Client: What is the target, and where does the antibody sit on it?

Consultant: It is a Ruminococcus protein listed as an immunoglobulin, possibly a single domain of it. The binder, an antibody Fv, is modelled against strands and adjoining loops that mix acidic, polar and hydrophobic side chains. All structures and outcomes here are computed, and none is measured.

Client: The target sequence is: MSDKLIRAERETIIIYNELDDAYIIDSSVQKHIRRFDKLGYECTDTQLYDDGTVCSKSYRVPVRAISFRNPEKRKVTEEQRQAARERFAKMRAEK

The starting design is: VH: EVQLVESGGGLIQPGGSLRLSCAASGLILIFYNMHWVRQAPGKGLEWVSVLRLSGRTNYADSVKGRFTISRNNSKNTLYLQMNSLRAEDTAIYYCARQKDYPLASWGQGTLVTVSS VL: DIQMTQSPSSVSASVGDRVTITCRASQGISISLAWYQQKPGKAPQLLIYAASNLQSGVPPRFSGSGSGTDFTLTITSLQPEDFASYYCQQHMYNYPSTFGGGTKVEIK

Predicted starting complex, target first:
């Protein structure tokens, strides 16, 4: 592949289908590729740029490696509320 | 059951055009890298093209600029548009599904003959 | 491009023989090598993936080995249904994908 991908063209795609019961991750985002390689995910497809650097990689990922978290489940204790109030008051006093 | 069925082959003159189709059942094409592989009579397998799940494509040097791989998602059908056909394009054309990296599912093939 | 050199191009063998087919990549491809069997008039079928893993339903007399550049397919006791053509394929490092030239296993 001769031309380097620009930021708008770089993506990470995660696909699950029940037939295969596994995740396929395809990525041209360099930091994601480095992370997946470090995690030891099985690389199943590679494309290089003409200069030999990696353009994209695909990975087969076991189901247990991916979880969907609830981003809204966060409890704030009274201690944490009090600490925040004290920090906010301090910041106002310093202005 | 996964099935891939090619069609659209036939006899064509040099310089002509054909469009091959690969109808898929038992899977959704957009979830896989889909390939065309050809085999000239009495010869070995030659990889032709891939349409990757990202939408990017790659071609063998022998067909670049003449062949175009594409799909119609609503019909679950892969295509190979072949232009400026040459005698050396004569082959059985297979579509194949890449599962991970091997070609795990193959169609039965469709014959393209390029001859005067 | 990664070239795959497959040898021999043909082999004459008898039922019960051990057959060894080799495939060499022009550069390292780790274990990203598949083996296919093709019977006359039929589409190819996957035998082995990731150099050494048998596809489901493939008899255990087939085995694959190797990594990097040198790979081997072995049939330890040739059966009548094994008379076919065999192809290796690399895919892992870049496009275009490439096949070996094939090996025809014929009855002696």
């Amino acid at each position: 592949m001769s031309d380097k991908l620009i930021r708008a063209e770089r993506e990470t795609i995660i696909i699950y289908n029940e037939l295969d019961d596994a995740y396929i991750i395809d990525s041209s985002v360099q930091k994601h590729i480095r992370r997946f390689d470090k995690l030891g995910y099985e690389c199943t497809d590679t494309q290089l740029y003409d200069d030999g650097t990696v353009c994209s990689k695909s990975y087969r990922v076991p189901v247990r490696a991916i979880s969907f978290r609830n981003p809204e489940k966060r409890k704030v204790t009274e201690e944490q509320r009090q600490a925040a109030r004290e920090r906010f008051a301090k910041m106002r006093a310093e202005k | 059951e996964v099935q891939l069925v090619e069609s659209g082959g036939g006899l064509i003159q040099p310089g002509g055009s054909l469009r091959l189709s690969c109808a898929a059942s038992g899977l959704i094409l957009i979830f896989y890298n889909m390939h065309w592989v050809r085999q000239a009579p009495g010869k070995g397998l030659e990889w032709v093209s891939v349409l990757r799940l990202s939408g990017r494509t790659n071609y063998a040097d022998s067909v670049k600029g003449r062949f175009t791989i594409s799909r119609n998602n609503s019909k679950n059908t892969l295509y190979l548009q072949m232009n400026s056909l040459r005698a050396e394009d004569t082959a059985i054309y297979y579509c194949a599904r890449q599962k991970d990296y091997p070609l795990a599912s193959w169609g039965q093939g469709t014959l393209v003959t390029v001859s005067s | 491009d990664i070239q795959m050199t497959q040898s021999p191009s043909s082999v004459s063998a008898s039922v019960g023989d051990r057959v060894t087919i080799t495939c060499r990549a022009s550069q390292g491809i780790s274990i990203s090598l598949a083996w296919y069997q093709q019977k006359p008039g039929k589409a190819p079928q996957l035998l082995i993936y990731a150099a050494s893993n048998l596809q489901s339903g493939v008899p255990p007399r087939f085995s694959g080995s190797g990594s990097g550049t040198d790979f081997t397919l072995t049939i330890t006791s040739l059966q009548p249904e094994d008379f076919a053509s065999y192809y290796c394929q690399q895919h892992m490092y870049n496009y275009p994908s490439t096949f070996g030239g094939g090996t025809k296993v014929e009855i002696k």

Consultant: Numbering is sequential along each chain. Binder residues carry VH or VL, and unprefixed residues belong to the target. Each mutant is made from and compared with the reference, the best design so far.

Client: What does VH D100L do?

Consultant: It is predicted to be damaging. In CDR-H3, the aspartate lies against R60 and forms a salt bridge with it. Leucine offers no polar interaction in exchange, which may be the problem, though the mutant cannot be placed reliably. The reference stands.

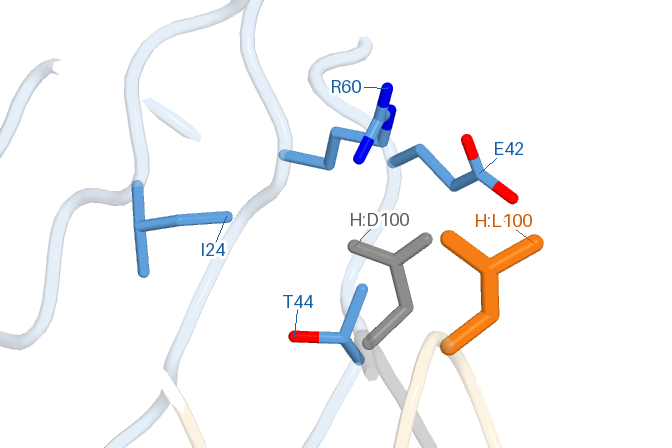
VH D100L near I24, E42, T44 and R60, with the old side chain gray, the new one orange and target residues blue. Here and below, any dashes link polar atoms that lie close in one sampled model; the discussion ignores those that don't recur across predictions.

Client: What about VH R56Y with VL H91N?

Consultant: That is a large predicted loss, so neither is kept. VH R56 in CDR-H2 hydrogen-bonds to S56, while VL H91 in CDR-L3 only grazes T44 and D45. The mutant's pose is uncertain, and the blame cannot be divided.

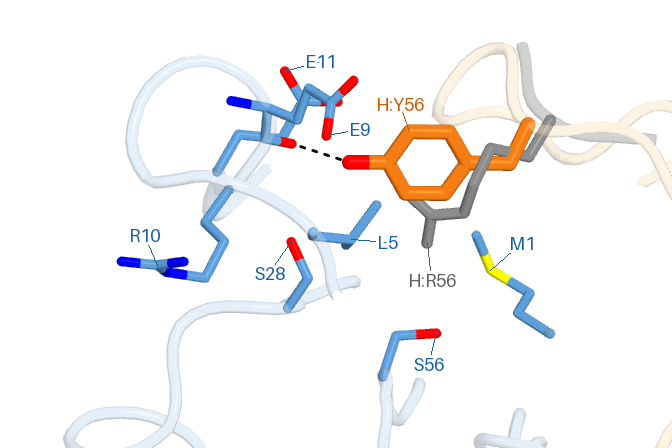
VH R56Y, with target residues including L5, E9, E11 and S56.

Client: And VL H91A alone?

Consultant: The predicted effect is positive, and this becomes the reference. Alanine gives up the histidine's marginal contact with T44 and D45. Next door, VL M92 gains packing against D45 and loses a backbone hydrogen bond to T46. A smaller side chain may let the loop settle more comfortably.

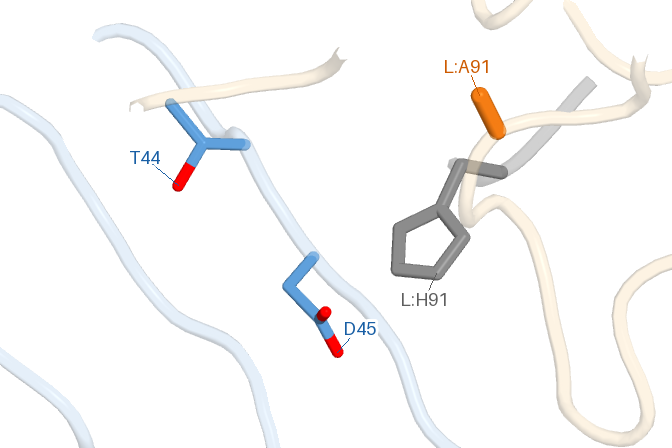
VL H91A beside T44 and D45.

Client: How does VH Y32N fare?

Consultant: It is predicted to be tolerated, with no real change, and is not adopted. The CDR-H1 tyrosine rests on D20 and hydrogen-bonds to it, whereas asparagine makes no lasting contact. Those interactions seem dispensable in this background.

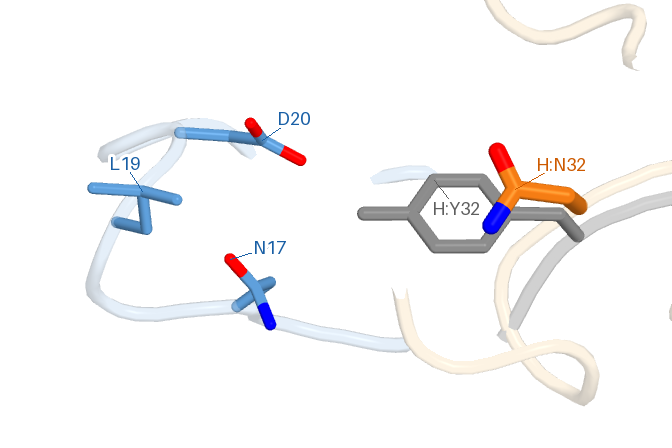
VH Y32N near N17, L19 and D20.

Client: Suppose VL M92Y comes with VL Y95S?

Consultant: The predicted effect is strongly negative, so both are dropped. VL M92 touches D45 and pairs its backbone with that of T46. VL Y95 hydrogen-bonds to D45 and lies across D45 and Q47. Serine may be too short for that job, or the new tyrosine too bulky, but there is no dependable pose to consult.

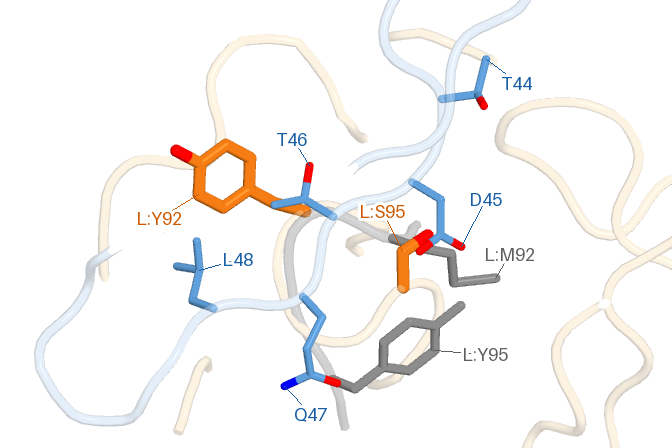
VL M92Y and VL Y95S, laid onto the reference pose, beside T44, D45, T46, Q47 and L48.

Client: What of VH N58S with VH Y101F?

Consultant: The predicted effect is neutral, and the reference stays. The hydrogen bond from VH N58 to Q47 fades to a faint touch. VH F101 still packs against E42 and T44 but, lacking a hydroxyl, loses the hydrogen bonds to E42 and the C43 backbone. The ring may matter more than its hydroxyl.

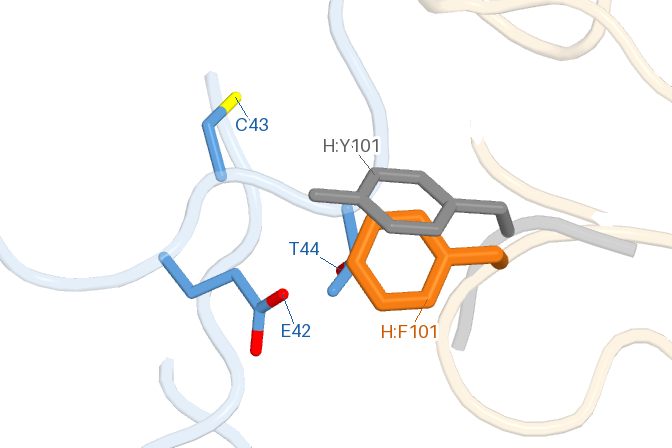
VH Y101F beside E42, C43 and T44.

Client: And VH L53I with VH Y101F?

Consultant: There is no clear predicted gain or loss, so neither carries forward. In CDR-H2, isoleucine keeps the leucine's contacts with I15 and D26 but gives up I13. The phenylalanine again rests on E42 and T44. Both conservative swaps preserve much of the packing, which probably suffices.

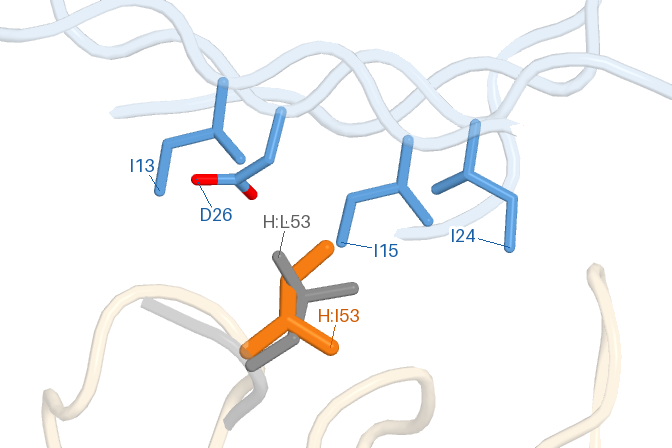
VH L53I among I13, I15, I24 and D26.

Client: What happens with VH D100Y?

Consultant: It is predicted to be advantageous and joins VL H91A in the reference. The salt bridge goes, but tyrosine still lies against R60, also covers D20, I24 and T44, and hydrogen-bonds to D20. Meanwhile VH Y32 lets go of D20, and VH F31 of N17. Given the leucine result, greasiness alone seems insufficient; a broad ring with a polar tip may suit this mixed patch.

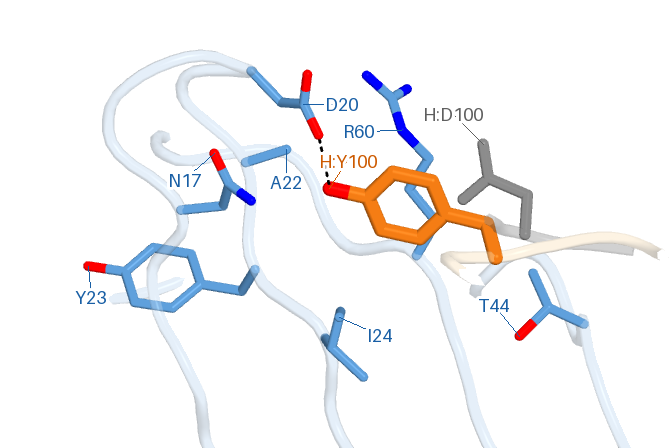
VH D100Y, with target residues including D20, I24, T44 and R60.

Client: How about VL N94G with VL Y95Q?

Consultant: The pair is predicted to be very damaging and is discarded. VL N94 hydrogen-bonds to Q47 and the L48 backbone and leans on L48, while VL Y95 engages D45 and Q47. The mutant has no trustworthy placement. Removing both amide and ring plausibly loosens CDR-L3, though their shares are unknown.

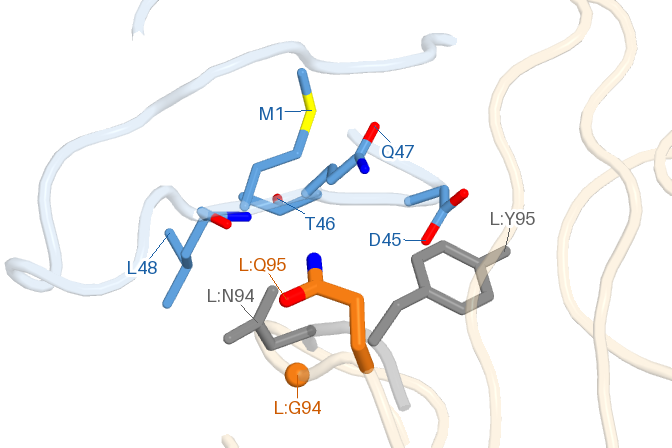
VL N94G and VL Y95Q near M1, D45, T46, Q47 and L48.

Client: What does VH Y100N give?

Consultant: A predicted loss, so tyrosine stays. The asparagine touches R60 and makes a backbone hydrogen bond to T44, and VH Y32 regains its bond to D20. That apparently cannot replace the ring's wider coverage of D20, I24 and T44.

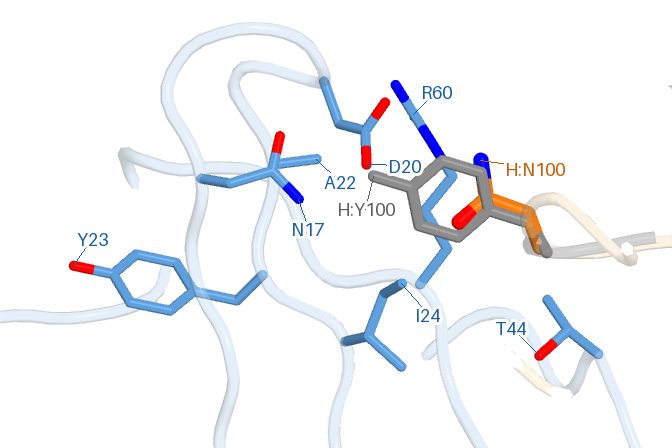
VH Y100N, shown with D20, I24, T44, R60 and their neighbours.

Client: And VH I30S together with VL M92G?

Consultant: This is a predicted gain, and both enter the reference. VH position 30 has no steady target contact either way. VL G92 gives up the methionine's packing on D45, keeps the backbone pairing with T46 and adds further backbone hydrogen bonding there. Elsewhere, VH Y100 shifts its hydrogen bond from D20 to D21, VH Y32 shifts its own from N17 to D20, VH R56 reaches L5, and VH Q98 loses its bond to D45. Glycine may help the loop fit the strand, but neither mutation can be credited alone.

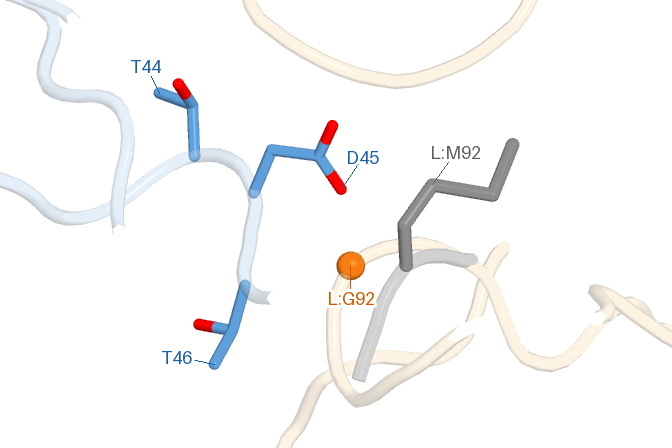
VL M92G beside T44, D45 and T46.

Client: What about VH R52N with VH Y101S?

Consultant: The predicted effect is sharply negative, and the reference holds. VH R52 packs against and hydrogen-bonds to Q47; asparagine bonds to D26 instead. VH S101 bonds to the T44 backbone but loses the tyrosine's packing and its bond to E42. VH N33 also releases D45. New contacts, including a salt bridge from VH R56 to D26, apparently fail to compensate, and either shortening could be responsible.

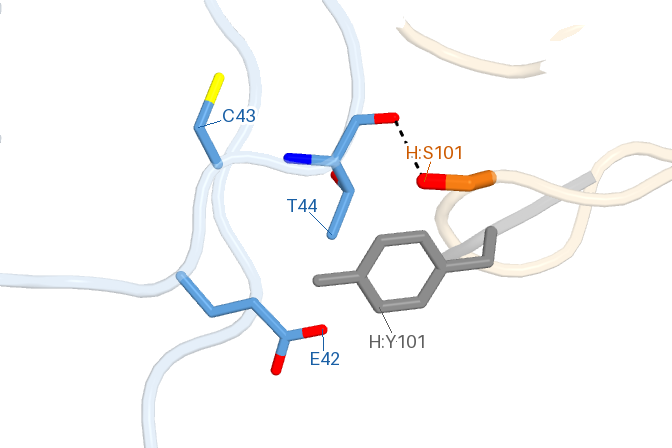
VH Y101S near E42, C43 and T44.

Client: How do VH S54R and VL N94S do together?

Consultant: They bring a large predicted loss and are set aside. VH S54 scarcely reaches the target, whereas arginine contacts I13 and forms a salt bridge with E11. VH R52 and VH R56 gain salt bridges too, but respectively lose the Q47 hydrogen bond and L5 contact, and VH L53 leaves I13. VL S94 still touches L48 without bonding to its backbone. That missing bond or the CDR-H2 rearrangement may outweigh the added charge pairs.

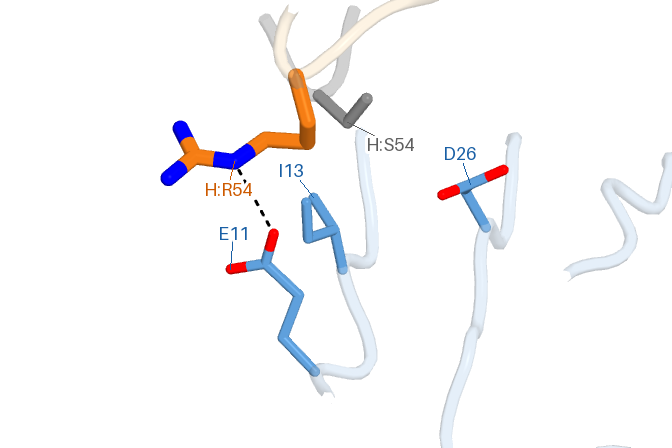
VH S54R beside E11, I13 and D26.

Client: What if VH Y100F is paired with VL N94G?

Consultant: That is predicted to be severely damaging, so neither is retained. Phenylalanine keeps the packing but loses the hydrogen bonds to D21 and the A22 backbone. Glycine abandons L48 and merely brushes T46. VL Y93 also slips off L48, VL Y95 off Q47, and VH N33 loses its bond to D45. Every mutant replacing VL N94 fares badly, which suggests it matters, although each carries another mutation.

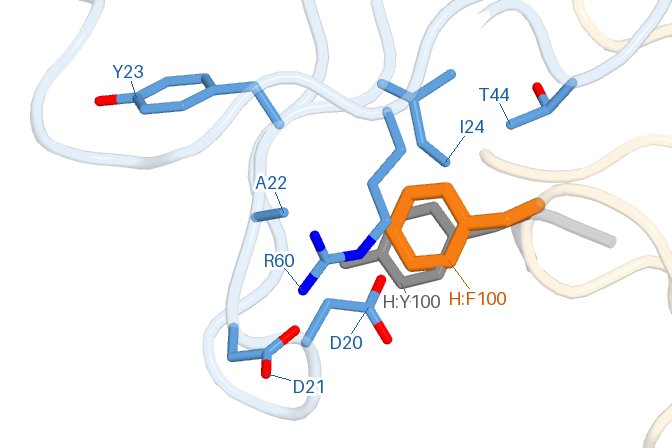
VH Y100F, with target residues including D21, A22, I24, T44 and R60.

Client: And VL Y93L?

Consultant: The predicted effect is strongly negative, and tyrosine remains. Its ring lies against L48, while the leucine mutant cannot be positioned with confidence. The flat ring may cover L48 or support the loop better, though this contact hardly explains so large an effect.

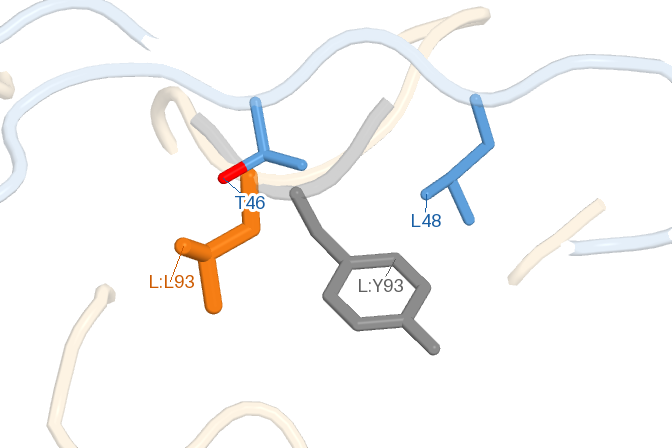
VL Y93L near T46 and L48.

Client: Which design comes out best overall?

Consultant: The one carrying VH I30S, VH D100Y, VL H91A and VL M92G. It shows a large predicted gain over the start and a confidently modelled interface. Its sequence is: VH: EVQLVESGGGLIQPGGSLRLSCAASGLILSFYNMHWVRQAPGKGLEWVSVLRLSGRTNYADSVKGRFTISRNNSKNTLYLQMNSLRAEDTAIYYCARQKYYPLASWGQGTLVTVSS VL: DIQMTQSPSSVSASVGDRVTITCRASQGISISLAWYQQKPGKAPQLLIYAASNLQSGVPPRFSGSGSGTDFTLTITSLQPEDFASYYCQQAGYNYPSTFGGGTKVEIK

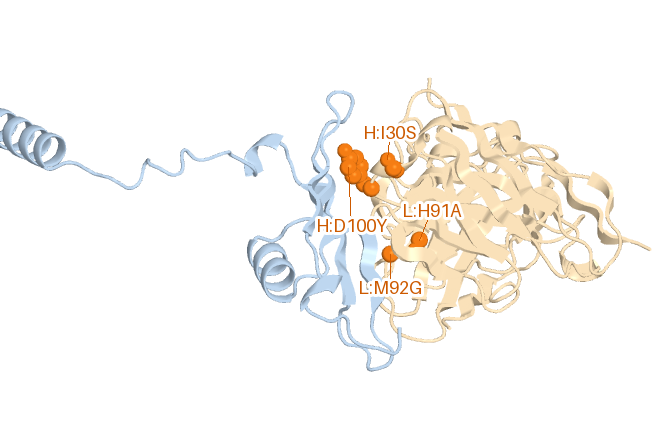
The whole final complex, with the target pale blue, the binder pale orange and side chains that differ from the start as orange spheres.

Client: So what does this target want from a binder?

Consultant: The predictions favor a CDR-L3 fitted along the strand from D45 to L48. That means small residues at VL 91 and 92, backbone bonding to T46, an aromatic VL Y93 on L48, the VL N94 amide on the L48 backbone, and VL Y95 on D45 and Q47.

In CDR-H3, they favor tyrosine at VH 100, spanning A22, I24, T44 and R60, and an aromatic ring at VH 101 over E42 and T44. In the model, VH K99 pairs with D20, VH N33 bonds to D45, VH R52 engages Q47, and an aliphatic side chain at VH 53 covers I15.

They argue against leucine or asparagine at VH 100 and leucine at VL 93. On the weaker evidence of paired mutations, they also discourage shrinking VL N94, VL Y95, VH R52 or VH Y101, or trading established packing and hydrogen bonds for extra salt bridges.